# Mutating a minibinder against a Streptomyces condensation domain-containing protein

The target is a condensation domain-containing protein from Streptomyces.

Target sequence: MAELTEKQADRLAVTSEMNLRSAYFEADIEFSASGIESEVFRRTPVLDFMFCLLLAAHQVKAGEEGTISFTENDMTIQIAPVGEADPSEDQHLAITRSWDPRAGECGRSEFVQGVAHFAESGPADILARYPSFAENPTRAKLEQLRATL

Starting binder sequence: EKKLNAGLLAAARKVLALLFNAIDNGEDVEEEIKKLIKKYGKPEEFIKIIEERLEVYVDYGENPLYRLFSSDKEIEEAKKEAEKIKKLLKKLVK

All structures and effects on binding described here are computational predictions, not laboratory measurements.

## F69E

The first candidate, F69E, is a predicted loss against the starting design, our initial baseline. In the binder's fourth helix, F69 lies against target Q144, L145 and T148, whereas glutamate finds no lasting partner. Binder Y60 and Y66 also lose hydrogen bonds to target R21 and K141, respectively. A charged side chain is probably a poor substitute for a ring covering this partly nonpolar patch.

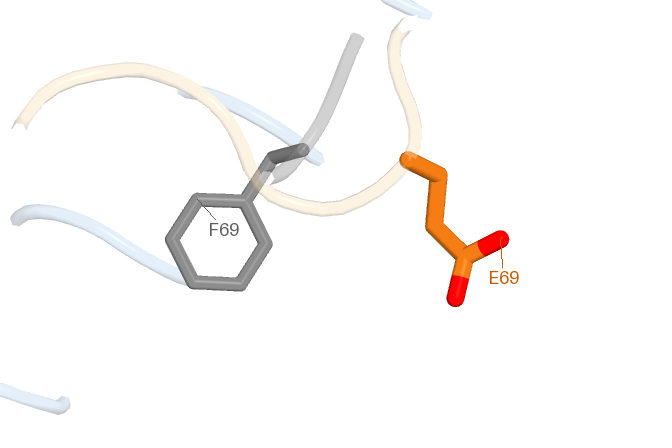
F69E, with the old binder laid onto the new pose, the old side chain gray and the new one orange; target residues, blue in close-ups, are too distant to appear here. These views use one predicted model apiece and draw its polar contacts as dashes; the discussion ignores those that don't recur across predictions.

## E81S

With E81S, the prediction shows a large loss. E81, in the binder's fifth helix, hydrogen-bonds to target S16. Serine may be too short to reach that partner, but the mutant cannot be placed reliably on the target, so its contacts offer no explanation.

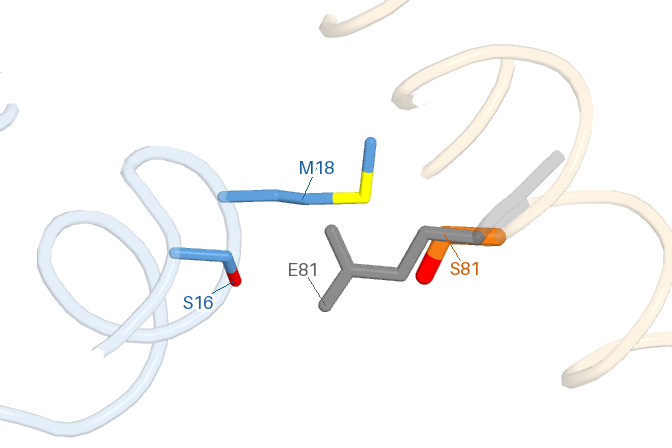
E81S with target S16 and M18.

## E1Y

E1Y comes out behind in the prediction. The binder's N-terminal glutamate has no steady partner, and tyrosine adds a contact with target D74. Meanwhile, binder Y60 trades its hydrogen bond to target R21 for one to the backbone of F51. A new contact at the terminus may not repay this disturbance elsewhere.

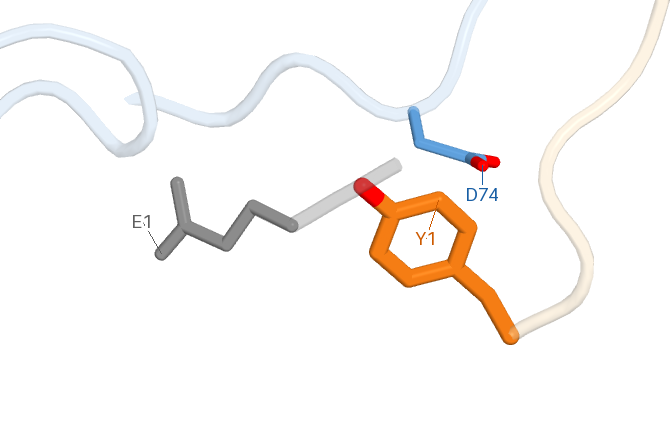
E1Y with target D74, the old binder laid onto the new pose.

## Y57F

Y57F is predicted to be harmless, though it brings no gain and is not kept. In the binder's third helix, Y57 rests on target M18 and R21. Phenylalanine preserves these contacts and also touches E17, suggesting that the tyrosine hydroxyl contributes little.

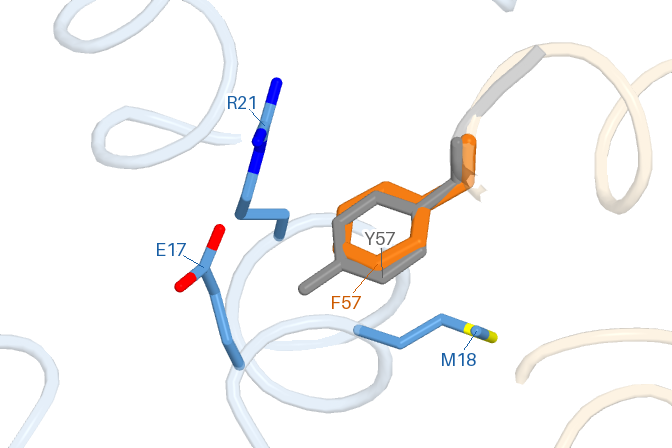
Y57F with target E17, M18 and R21.

## L65T

The computed result for L65T is essentially unchanged, and the baseline stands. At this site in the binder's fourth helix, threonine meets target L55 and H58 just as leucine does, while neighboring Y66 gains contact with L55. The position appears to tolerate a smaller, more polar residue.

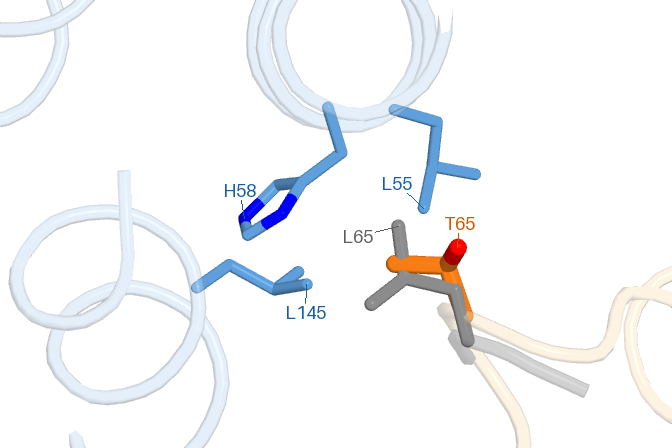
L65T with target L55, H58 and L145.

## R53H

R53H comes out level in the prediction and is set aside. R53, in the binder's third helix, only grazes the target loop at T71, E72 and N73. Histidine settles against T71 and hydrogen-bonds to S22, but binder F69 loses touch with target T148. These changes may roughly cancel.

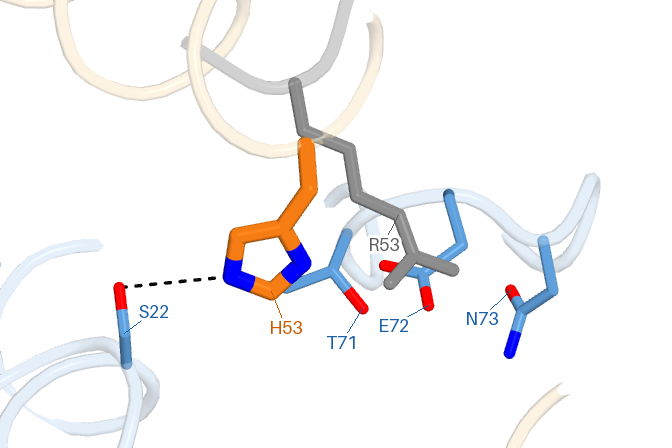
R53H with target S22, T71, E72 and N73.

## Y57L

Y57L gives a large predicted gain and becomes the baseline. Leucine retains the tyrosine's contacts with target M18 and R21, adds S22, and forms a hydrogen bond to R21 through its backbone. Nearby, binder Y60 gains a hydrogen bond to target D48 and fits against D48 and C52, although binder Y66 draws away from target K141.

Since removing only the hydroxyl made little difference, the benefit probably comes from replacing the ring. A compact, branched side chain may let this part of the binder sit closer to the target.

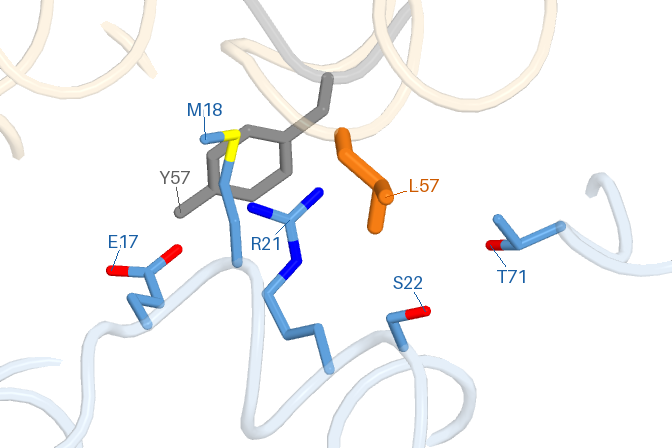
Y57L with target E17, M18, R21, S22 and T71.

## R13K and L65I

Together, R13K and L65I are computed to be unfavorable. In the binder's first helix, R13 forms a salt bridge with target E26 but lies near the like charge of R43. Lysine keeps that bridge, adds one to E72 and hydrogen-bonds to the R43 backbone. Isoleucine at 65 retains target L55 and H58 and adds Q59.

Both sites look well served, yet binder Y60 loses its hydrogen bond to target R21 and its snug fit against D48 and C52. That may be the cost, though neither mutation can be singled out.

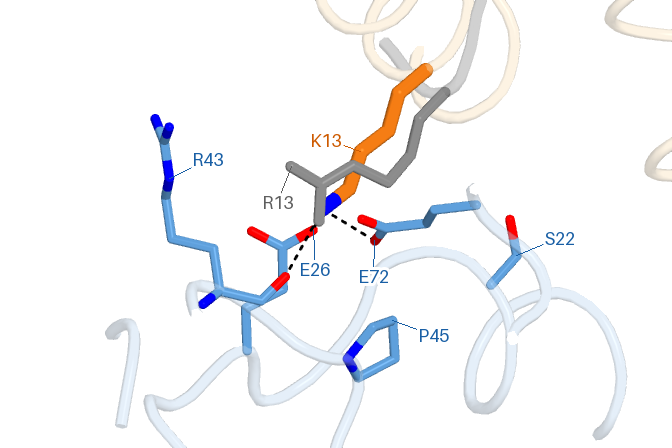
R13K with target S22, E26, R43, P45 and E72.

## F20L and V58A

The candidate carrying F20L and V58A falls far behind in the prediction. F20, in the binder's first helix, covers target M18, N19 and S22; leucine no longer reaches S22. In the third helix, V58 brushes target M18 and R21, and alanine brushes only M18. Binder R13 loses its salt bridge to target E26, and L57 loses its S22 contact and backbone bond to R21. Shrinking both side chains plausibly loosens the fit around these target residues.

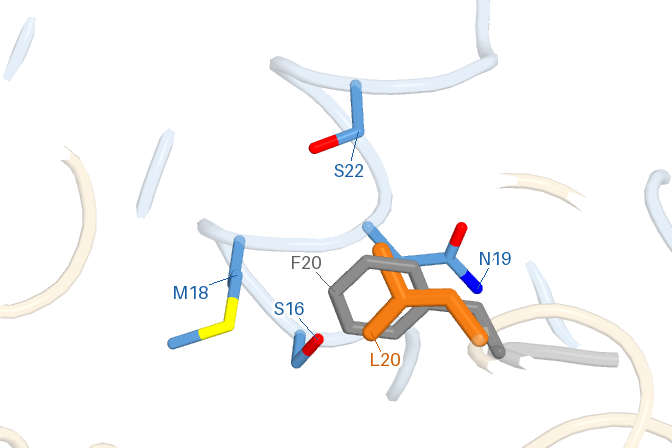
F20L with target S16, M18, N19 and S22.

## Y60F

Y60F is predicted to be harmful. From the loop after the binder's third helix, Y60 hydrogen-bonds to target R21 and D48 while nestling against F51, C52 and L55. Phenylalanine keeps most of the packing but cannot make the side-chain hydrogen bonds, and binder Y66 also loses its bond to R21. Unlike the hydroxyl at 57, this one appears to matter.

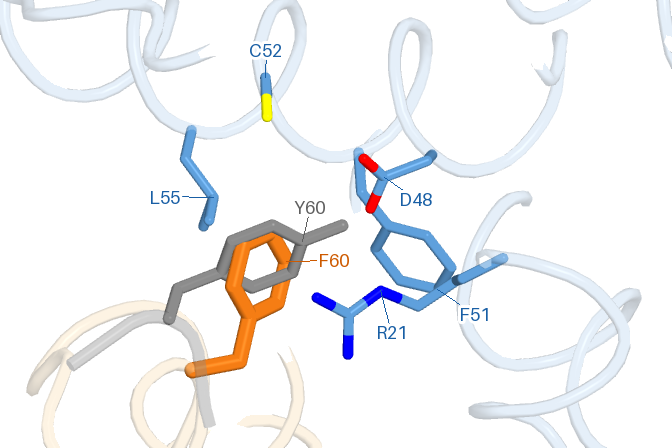
Y60F with target R21, D48, F51, C52 and L55.

## Y60K and F69K

A large predicted loss follows from Y60K with F69K. Lysine at 60 forms a salt bridge with target D48 and hydrogen-bonds to target T71 and the backbone of target S69. However, it gives up F51 and L55 and brings positive charge close to R21. Lysine at 69 retains only target Q144, losing L145 and T148. The new polar contacts seem unable to replace the aromatic rings, although each mutation's share is unknown.

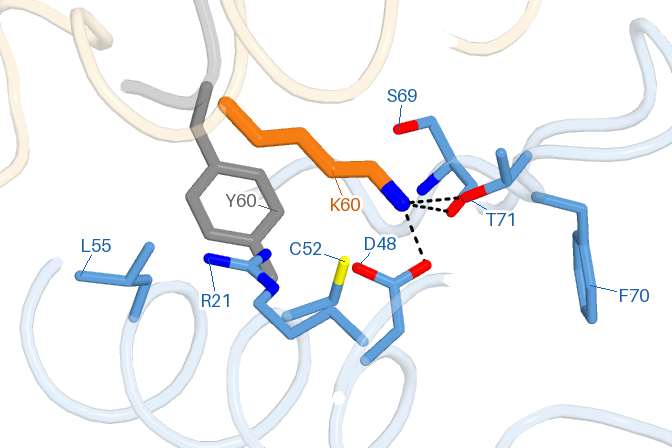
Y60K with target R21, D48, C52, L55, S69, F70 and T71.

## D24F and F69N

Combining D24F with F69N is computed to be strongly unfavorable. At 24, in the binder's first helix, phenylalanine keeps the backbone hydrogen bond to target R11 but loses aspartate's bond to N19. Asparagine at 69 hydrogen-bonds to target Q144 and touches L145, yet no longer reaches T148. Binder L57 also loses its backbone bond to target R21. Either mutation could be responsible, though the result agrees with the other polar replacements of F69.

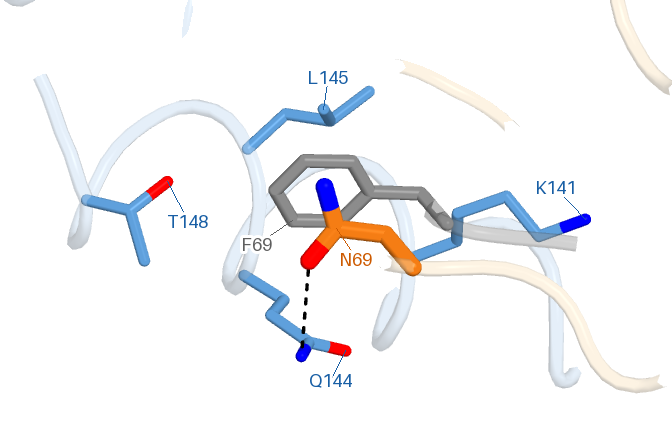
F69N with target K141, Q144, L145 and T148.

## L9R and K42R

L9R with K42R comes out ahead in the prediction, and both pass into the baseline. L9, in the binder's first helix, only skims target E72 and N73, whereas arginine lies against E72. A long, positive side chain may suit this acidic loop, although no salt bridge from R9 is seen. Binder loop position 42 has no steady target contact as either lysine or arginine. The visible change is therefore at 9, but neither mutation is tested alone.

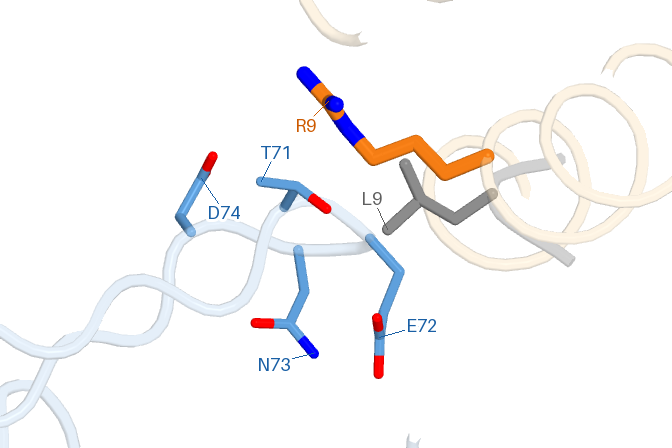
L9R with target T71, E72, N73 and D74.

## N25D and S70Y

N25D and S70Y together produce a large predicted loss. Aspartate at 25, in the binder's first helix, stays against target K7 and turns a hydrogen bond with R11 into a salt bridge. At binder loop position 70, tyrosine replaces serine's hydrogen bond to target K141 with one to E17, and leans on both residues. Elsewhere, the backbones of binder V56 and L57 lose their bonds to target R21. The bulkier tyrosine may shift the binder, but the pair leaves this uncertain.

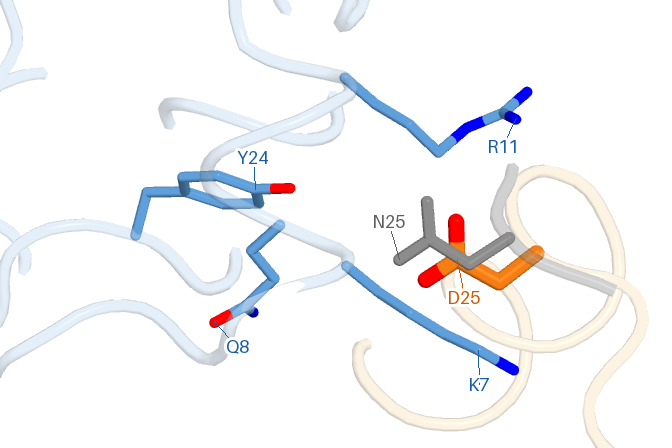
N25D with target K7, Q8, R11 and Y24.

## V58L and E74K

The prediction puts V58L with E74K far behind the baseline. Leucine at 58 makes only glancing contact with target M18. E74, in the binder's fifth helix, forms a salt bridge with target K141; lysine loses it and merely brushes P137. Charge reversal is a plausible cause, but the V56 and L57 backbone bonds to target R21 also vanish, and the larger residue at 58 may contribute.

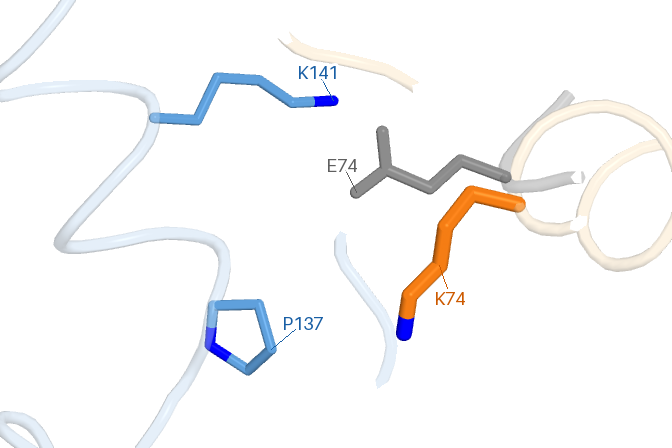
E74K with target P137 and K141.

## Y60E and S70Y

Y60E paired with S70Y is predicted to be very harmful. Glutamate at 60 forms a salt bridge with target R21 and still touches L55, but abandons D48, F51 and C52. Tyrosine at 70 again bonds to target E17 in place of K141, and binder V56 loses its backbone bond to R21. The effects cannot be separated, but charge pairing at 60 seems insufficient to offset what is lost.

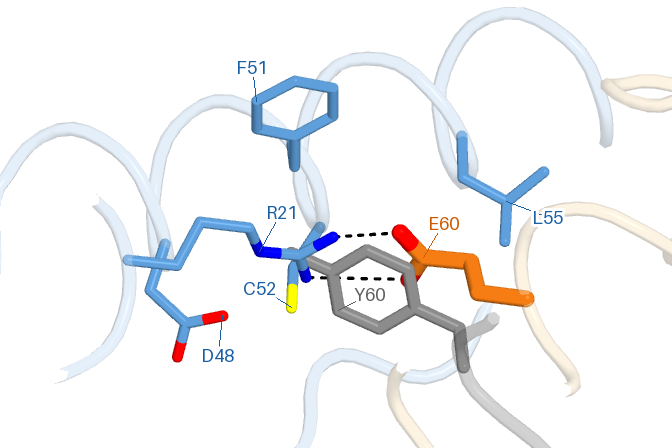
Y60E with target R21, D48, F51, C52 and L55.

## The resulting design

The best design carries L9R, K42R and Y57L. It comes out far ahead of the start in the prediction, with a confidently modelled interface.

Final binder sequence: EKKLNAGLRAAARKVLALLFNAIDNGEDVEEEIKKLIKKYGRPEEFIKIIEERLEVLVDYGENPLYRLFSSDKEIEEAKKEAEKIKKLLKKLVK

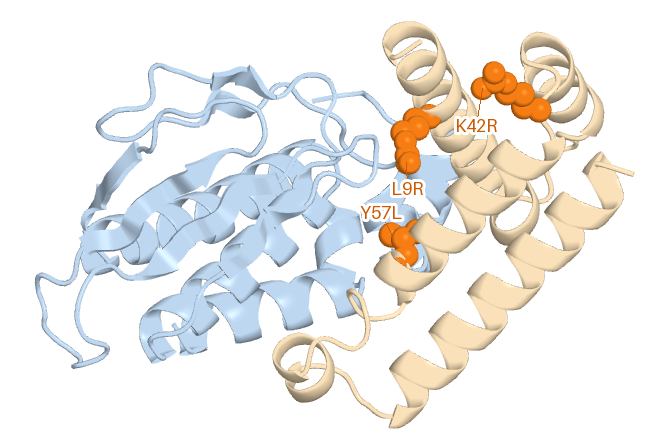
The whole final complex, with the target pale blue, the binder pale orange and side chains that differ from the start as orange spheres.

## What this target wants from a binder

The predictions favor a close fit around target M18, R21 and S22. Leucine suits binder position 57 better than an aromatic ring, with F20 contacting the same patch and the backbones of V56 and L57 bonding to R21. Position 60 favors tyrosine, which combines hydrogen bonds to target R21 and D48 with nonpolar contact along F51, C52 and L55. Binder Y66 bonds to target E17 and R21, and phenylalanine is favored at 69, against target Q144, L145 and T148.

Around these sites, the predictions favor keeping binder E81 near target S16. With less certainty, since the evidence comes from paired mutations, they favor arginines at 9 and 13 facing target E72 and E26, D24 bonded to target N19, and S70 and E74 beside target K141. Positions 53 and 65 tolerate at least some substitution.

The changes to avoid are polar or charged replacements for F69, loss of the ring or hydroxyl at 60, serine at 81, and probably bulk at 70 or positive charge at 74. In these predictions, a new hydrogen bond or salt bridge does not make up for disrupting the network around target R21.